# Side chain by side chain: a minibinder against EngB

Let's begin with a tyrosine. It sits in a glycine-rich loop of our target, the probable GTP-binding protein EngB from Chlorobium phaeobacteroides, and that loop, together with two neighboring helices, makes up the site we are looking at. Facing it is a 63-residue minibinder with three helices. Every gain, loss and tie I describe, like every structure, comes from computation rather than measurement.

Here is the target: MKIRNATFYKSVSAIDHLPKEQLPEIVFVGRSNVGKSTLLNSLTARKGLAKTSSTPGKTQLINYFVINESCYFVDLPGYGYAKVDKGKKYEWGKLLSHYVSTRDSITLVVLLIDSRHPDMESDHLMAEFLEHCGRPYGVVLTKYDKLKQQAKAAARLAVKSYSLKSKFIVNYSAISGQGKEELLEQLAIYTG

And here is the starting binder: MTEREREKEELKRKLIEATKPMNKDEVYEYKFILLMNEPPKDFIEVVAEVMEKAVAEKERRMR

This is the structural model for those sequences.
């Protein structure tokens, strides 16, 4: 796909505030600090569209961006764990689980994995959840330019081992632009 | 035992008890909820271990 325009639409903190329009949604998920905001800005060629935070985990909203006036890119909060006695975080996690698993307009989830740490338990858990839900998803290995050649092969092998139902694995560098065209071609399949 | 180790053992016990009445779908939802709260690496490992065993147990009882 060719991105001609990309603009912030809204932030959502409750299910009844989700967009009512029947547009395809591409949902981006990943660990905090995986480079999700940097990837979204690189992918859309828009500086500052997705805000980066110096304090990981502070953004707890679902952020919608309108792409070509025809689909949404959706930025989910970075994932992690809190103690089970924090009720407010529990309800938000339950809302996010429901959103990812049941929303019909989501056509694809893009799971971002830091290529320097390709075998994190949290990424395994997210991939398992997506596969359990039957949600179509693809994997993007971020910060790929930081790796030497031997580490590149190891990172892809590690990710393949726990993402067997993924639709694709794309190597991505916001710095070099590696993977941008390939990723946009994959996303086009799910925005039409 | 350190305070950190004590917290991990308490978490493990709480997760085992919480998942006993759950079915498989509920265990997957619970894992997701816990994951979305950015735990330290060593706590996420406890979560992964307990939930894997819980899912396996629920699958063995599906007949």
């Amino acid at each position: 796909m060719k991105i001609r325009n990309a603009t912030f639409y809204k932030s959502v903190s409750a299910i009844d505030h989700l967009p009512k329009e029947q547009l395809p949604e591409i949902v981006f998920v990943g660990r905090s600090n995986v480079g999700k905001s940097t990837l979204l800005n690189s992918l859309t060629a828009r500086k500052g569209l997705a805000k980066t935070s110096s304090t990981p985990g502070k953004t707890q909203l679902i952020n919608y961006f309108v792409i070509n006036e025809s689909c949404y890119f959706v930025d989910l909060p970075g994932y992690g764990y809190a103690k089970v006695d924090k009720g407010k975080k529990y309800e938000w996690g339950k809302l996010l689980s429901h959103y990812v698993s049941t929303r019909d307009s989501i056509t694809l989830v893009v799971l971002l994995i830091d290529s320097r740490h390709p075998d994190m338990e949290s990424d395994h858990l997210m991939a398992e959840f997506l596969e359990h839900c039957g949600r179509p998803y693809g994997v993007v290995l971020t910060k790929y330019d930081k790796l030497k050649q031997q580490a590149k092969a190891a990172a892809r092998l590690a990710v393949k081992s726990y993402s067997l139902k993924s639709k694709f694995i794309v190597n991505y560098s916001a710095i070099s632009g590696q993977g941008k065209e390939e990723l946009l071609e994959q996303l086009a399949i799910y925005t039409g | 035992m350190t305070e950190r180790e004590r917290e991990k053992e308490e978490l493990k016990r709480k997760l085992i008890e919480a998942t006993k009445p759950m079915n498989k779908d509920e265990v997957y939802e619970y894992k997701f909820i816990l994951l979305m709260n950015e735990p330290p690496k060593d706590f996420i490992e406890v979560v992964a271990e307990v939930m894997e065993k819980a899912v396996a147990e629920k699958e063995r009882r599906m007949r």

The binder's second helix supplies most of the interface, reaching from the target's His132 to our tyrosine, Tyr79. Its third helix lies near the target's Glu121 and Leu125. We compare each mutant with the best design so far, which I call the incumbent.

## Valine in place of Phe32, methionine in place of Leu35

Our first mutant puts valine in place of Phe32 and methionine in place of Leu35, both on the binder's second helix, and it underperforms the starting design in silico.

Originally, Phe32 nestles among the target's Leu96, Ser97, Met126 and Phe129, while Leu35 meets its Tyr79, Ser122, Leu125 and Met126. The mutant cannot be placed reliably on the target. Valine may be too small for that largely hydrophobic space, but we cannot separate its effect from the methionine's. We keep neither.

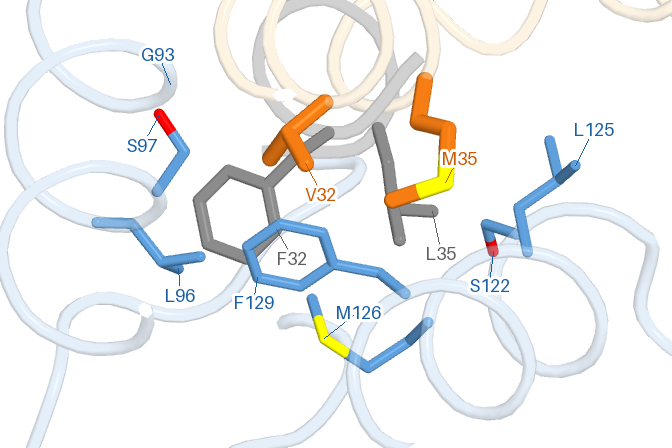
Valine in place of Phe32 and methionine in place of Leu35, with old side chains gray, new ones orange, and target residues, including Leu96, Met126 and Phe129, blue. In every panel, a dashed line is a polar contact in that particular model; a bond that most other predictions lack is treated as absent in the text.

## Methionine in place of Ile33

With methionine in place of Ile33, the binder underperforms in silico, and the starting design stays.

From the second helix, isoleucine rests against the target's Tyr90, Gly93 and Lys94. With methionine, no trustworthy arrangement emerges. A glycine leaves a shallow hollow on a helix, and my inference is that a compact, branched side chain suits this one better than a long, flexible one.

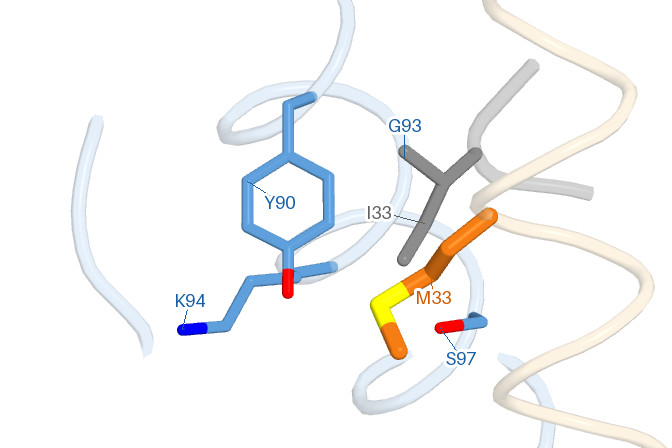
Methionine in place of Ile33, shown with the target's Tyr90, Gly93, Lys94 and Ser97.

## Tyrosine in place of Ile33, glutamate in place of Leu35

Now take tyrosine in place of Ile33 together with glutamate in place of Leu35. This pair underperforms in silico and is dropped.

Again the modelled complex is too uncertain to read. Tyrosine could crowd the hollow at the target's Gly93, and glutamate would bring a charge to where leucine meets the target's Leu125 and Met126. Either could be responsible, or both.

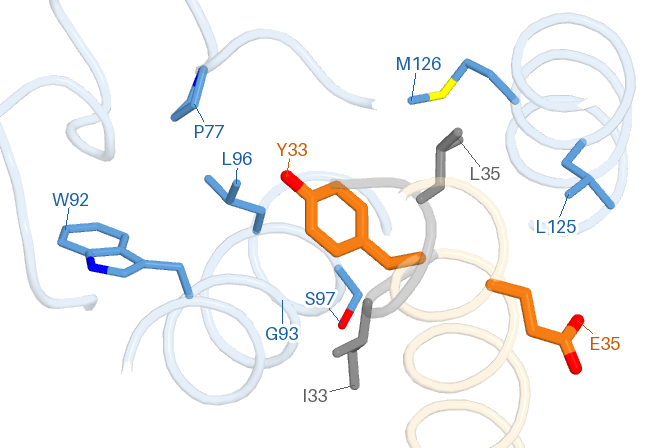
Tyrosine in place of Ile33 and glutamate in place of Leu35, with target residues including Trp92, Gly93, Leu125 and Met126.

## Glycine in place of Glu38

Moving into the loop after the second helix, glycine in place of Glu38 outperforms the starting design in silico and gives us a new incumbent.

The glutamate leans on the target's Gly80, whereas the glycine only brushes Gly80, Tyr81 and Ala82. Such light contact hardly explains the gain. Perhaps glycine, with no side chain and greater backbone freedom, lets the two loops settle together more comfortably.

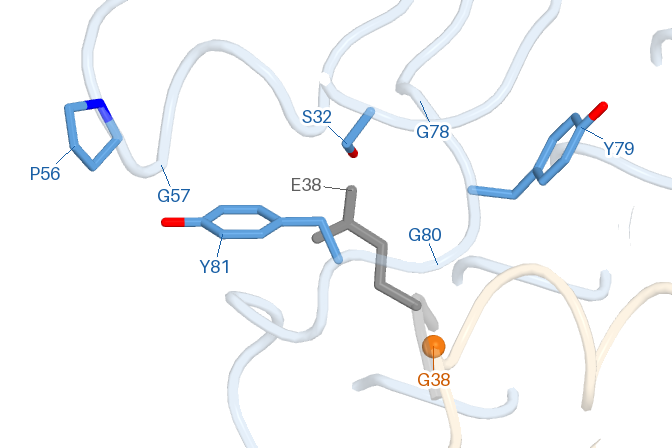
Glycine in place of Glu38, with target residues including Tyr79, Gly80 and Tyr81.

## Arginine in place of Glu52

On the third helix, arginine in place of Glu52 outperforms the incumbent in silico by a wide margin.

The glutamate has no lasting contact with the target, while the arginine forms salt bridges with the target's Glu121 and Glu128. Notice the charge reversal: a long, positive side chain now reaches an acidic patch, plausibly turning repulsion into attraction. We carry Arg52 forward alongside Gly38.

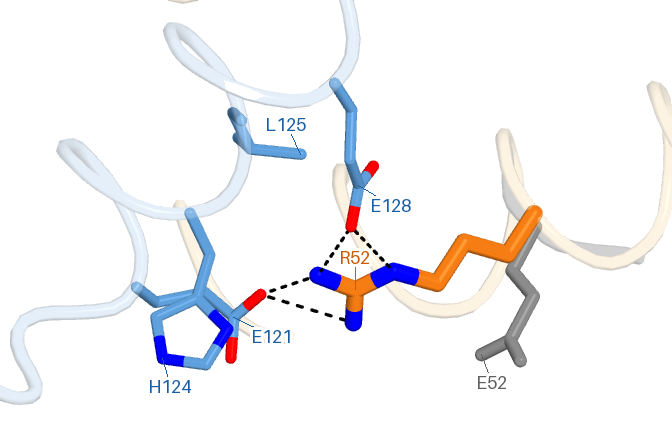
Arginine in place of Glu52, shown with the target's Glu121, His124, Leu125 and Glu128.

## Tryptophan in place of Glu29

Back on the second helix, tryptophan in place of Glu29 underperforms badly in silico, so the glutamate stays.

That glutamate lies against the target's Lys94, and with tryptophan the binder has no dependable position. The large ring may not fit, or a negative charge near the lysine may be useful. We cannot tell which.

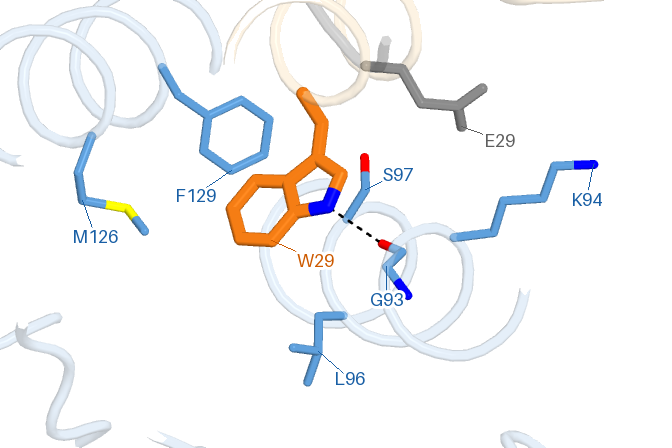
Tryptophan in place of Glu29, with target residues including Gly93, Lys94 and Ser97.

## Valine in place of Ile33, methionine in place of Arg52

The next mutant combines valine in place of Ile33 with methionine in place of Arg52. In silico it greatly underperforms the incumbent, and we set it aside.

Valine still touches the target's Tyr90, Gly93 and Lys94, as isoleucine does. Methionine, being uncharged, gives up the salt bridges to the target's Glu121 and Glu128 and finds no stable partner. Suspicion falls on position 52, although this pair alone cannot settle the matter.

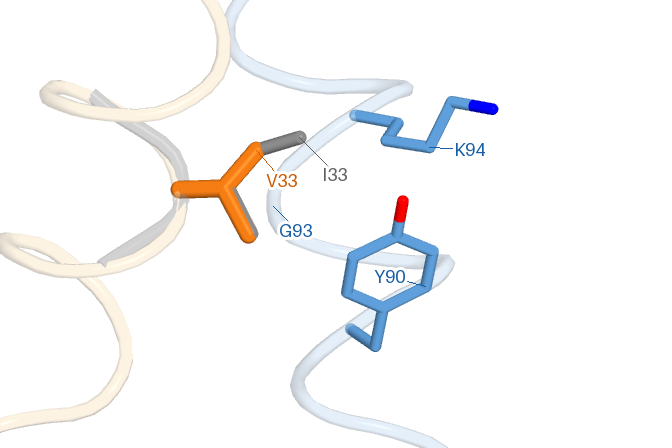
Valine in place of Ile33, shown with the target's Tyr90, Gly93 and Lys94.

## Glutamine in place of Lys31, methionine in place of Asn37

Here are two mutations on the second helix, glutamine in place of Lys31 and methionine in place of Asn37. Together they outperform the incumbent in silico, and both are carried forward.

At position 31, the lysine's salt bridge to the target's Glu128 disappears, but glutamine keeps the contact with Leu125 and adds a hydrogen bond to that residue's backbone. At position 37, asparagine reaches only the target's Lys89, while methionine extends along Lys86, Lys89 and Tyr90. Lysines have long hydrocarbon stems, so this surface can welcome a nonpolar partner. The credit belongs to the pair, since either mutation might help.

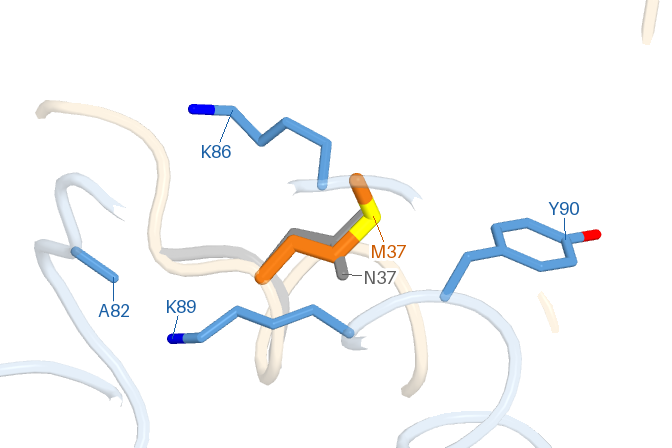
Methionine in place of Asn37, shown with the target's Ala82, Lys86, Lys89 and Tyr90.

## Valine in place of Ile33

On its own, valine in place of Ile33 roughly ties with the incumbent in silico, and isoleucine stays.

Both side chains meet the target's Tyr90, Gly93 and Lys94, and both branch close to the backbone, which fits our idea of a shallow hollow. Although the background has changed, this also strengthens the case that losing Arg52 is what hurts the earlier mutant containing Val33.

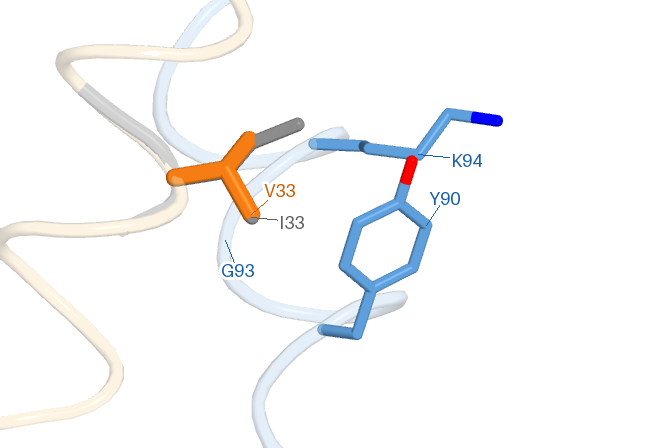
Valine in place of Ile33, beside Tyr90, Gly93 and Lys94 of the target.

## Leucine in place of Lys24

Near the start of the second helix, leucine in place of Lys24 makes little difference in silico.

Either side chain lies against the target's His132, suggesting that this contact at the rim does not depend on a positive charge. The incumbent keeps its lysine.

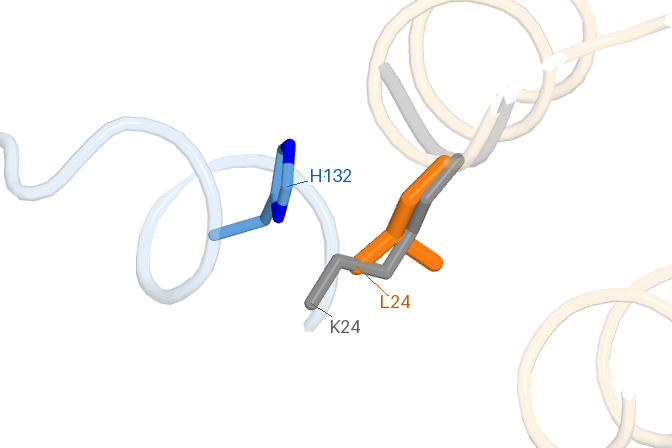
Leucine in place of Lys24, shown with the target's His132.

## Methionine in place of Leu35, glycine in place of Arg52

Put methionine in place of Leu35 and glycine in place of Arg52, and the mutant underperforms heavily in silico. The incumbent stands.

Methionine retains leucine's contacts with the target's Ser122, Leu125 and Met126 and adds Tyr79. Glycine loses the salt bridges, and it may also loosen the third helix. Elsewhere, the binder's Tyr30, Met36 and Ile44 part from the target's Tyr90, Pro77 and Ser122, respectively. The missing arginine is a likely contributor, but Met35 appears only in underperforming pairs, so we cannot call it harmless.

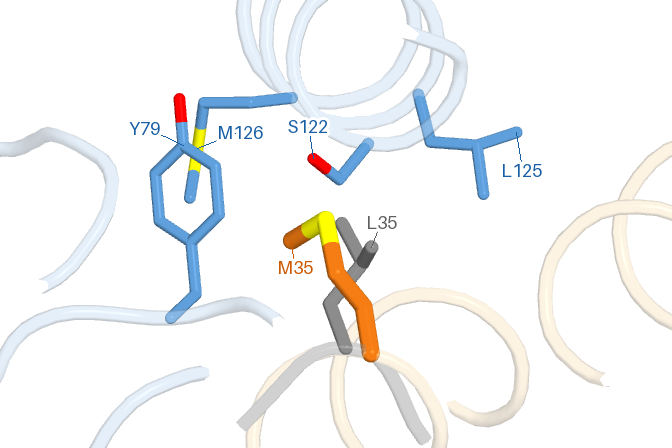
Methionine in place of Leu35, shown with the target's Tyr79, Ser122, Leu125 and Met126.

## Aspartate in place of Phe32

Aspartate in place of Phe32, in the middle of the second helix, underperforms severely in silico and is not kept.

The ring's contacts with the target's Leu96, Ser97, Met126 and Phe129 vanish, and the binder sits differently. Aspartate now touches the target's Tyr79 and Trp92, hydrogen-bonds to the backbone of Gly80 and forms a salt bridge with Lys89. Those interactions sound attractive, but they apparently cannot make up for taking an aromatic ring out of a hydrophobic pocket.

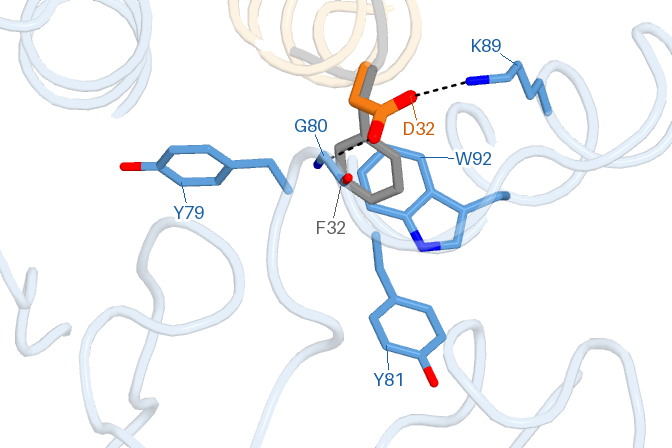
Aspartate in place of Phe32, with the old binder laid onto the new pose and target residues including Tyr79, Gly80, Lys89 and Trp92.

## Leucine in place of Glu7

Over on the first helix, leucine in place of Glu7 performs about as well as the incumbent in silico.

Neither residue makes sustained contact with the target, which is probably why so little changes. We stay with glutamate.

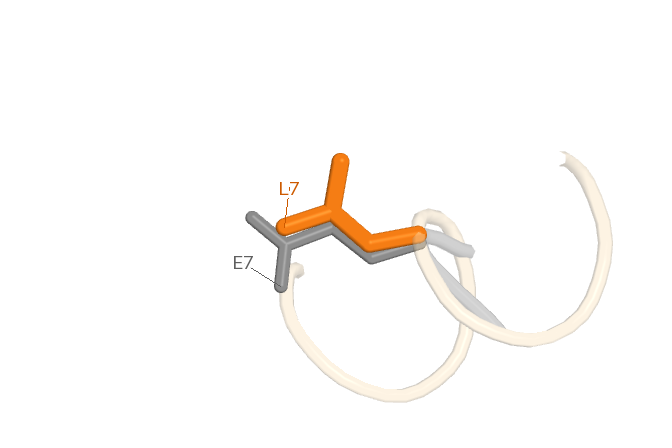
Leucine in place of Glu7, with no target residue near enough to be drawn.

## Isoleucine in place of Met37

With isoleucine in place of Met37, mutant and incumbent come out about level in silico, and methionine remains.

The shorter isoleucine still meets the target's Lys89 and Tyr90 but no longer reaches Lys86. That extra reach therefore looks dispensable.

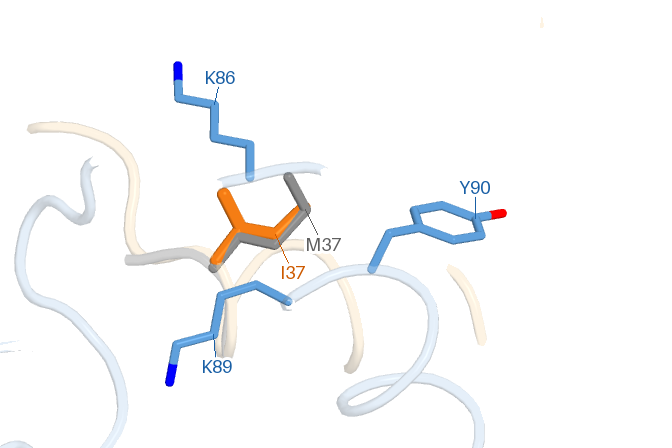
Isoleucine in place of Met37, shown with the target's Lys86, Lys89 and Tyr90.

## Phenylalanine in place of Gln31, glutamate in place of Lys41

Now we pair phenylalanine in place of Gln31 with glutamate in place of Lys41, on the third helix. The result in silico is essentially a draw, so neither is kept.

Phenylalanine abandons glutamine's interactions with the target's Leu125 and gains no regular partner. Where Lys41 only grazes the target's Met120, glutamate rests against it, forms a salt bridge with the target's Arg31, and hydrogen-bonds to Ser122 and to the backbones of Glu121 and Ser122. Meanwhile the binder's Met51 picks up the target's Leu125 and Glu128, and the binder's Leu35 loses touch with Leu125. Gains and losses may simply cancel.

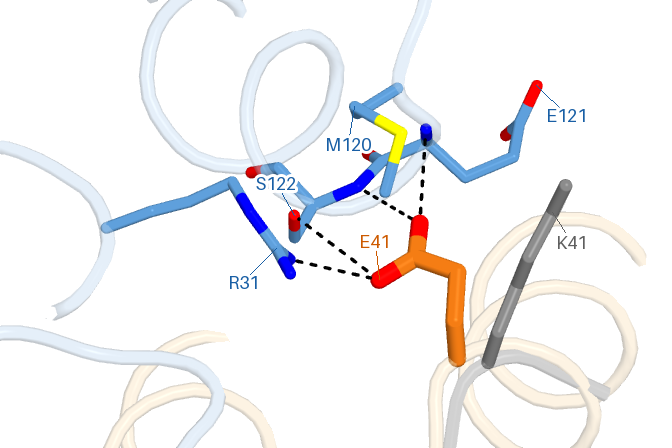
Glutamate in place of Lys41, shown with the target's Arg31, Met120, Glu121 and Ser122.

## Leucine in place of Arg52

Leucine in place of Arg52 underperforms in silico, and the arginine stays.

The salt bridges with the target's Glu121 and Glu128 are gone, and leucine establishes nothing durable instead. Here position 52 changes alone, and leucine is comfortable in a helix, so the likeliest cause is the loss of arginine's charge and reach.

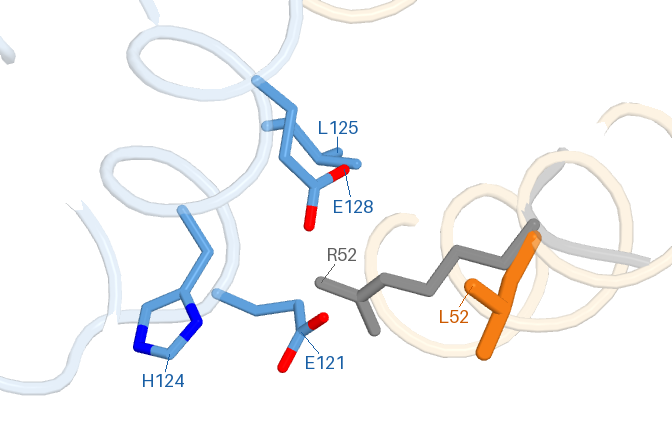
Leucine in place of Arg52, shown with the target's Glu121, His124, Leu125 and Glu128.

## Gln31, Met37, Gly38 and Arg52 together

The best design overall carries glutamine in place of Lys31, methionine in place of Asn37, glycine in place of Glu38 and arginine in place of Glu52. It far outperforms the start in silico, and its interface is predicted with confidence.

Here is its sequence: MTEREREKEELKRKLIEATKPMNKDEVYEYQFILLMMGPPKDFIEVVAEVMRKAVAEKERRMR

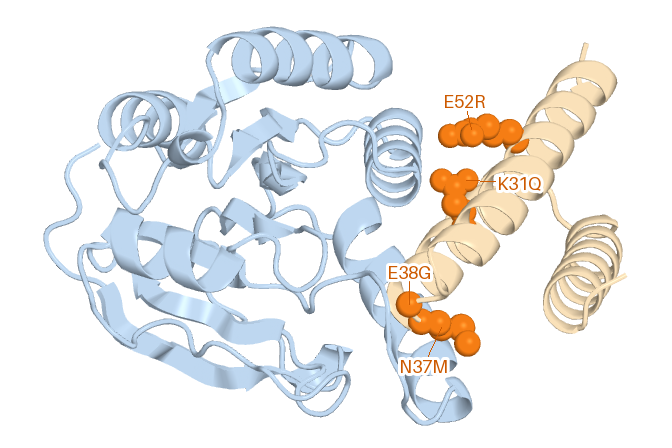
The whole final complex, with the target pale blue, the binder pale orange, and side chains that differ from the start as orange spheres.

So what does this target want? The predictions favor a hydrophobic face on the binder's second helix. That means an aromatic ring at position 32 against the target's Leu96, Met126 and Phe129, isoleucine or valine at 33 over the target's Gly93, and methionine or isoleucine at 37. The binder's Leu35 and Met36 complete that face, although neither is varied alone, and Gln31 earns its place only as part of a pair.

Beyond that helix, the predictions favor glycine at 38, whose backbone hydrogen-bonds to that of the target's Gly80 in the final model, and especially arginine at 52, facing the target's Glu121 and Glu128. Binder positions 7 and 24 appear tolerant of leucine.

For better predicted binding, avoid a negative charge in the hydrophobic center, a longer side chain at 33, tryptophan at 29, and an acidic or uncharged residue at 52.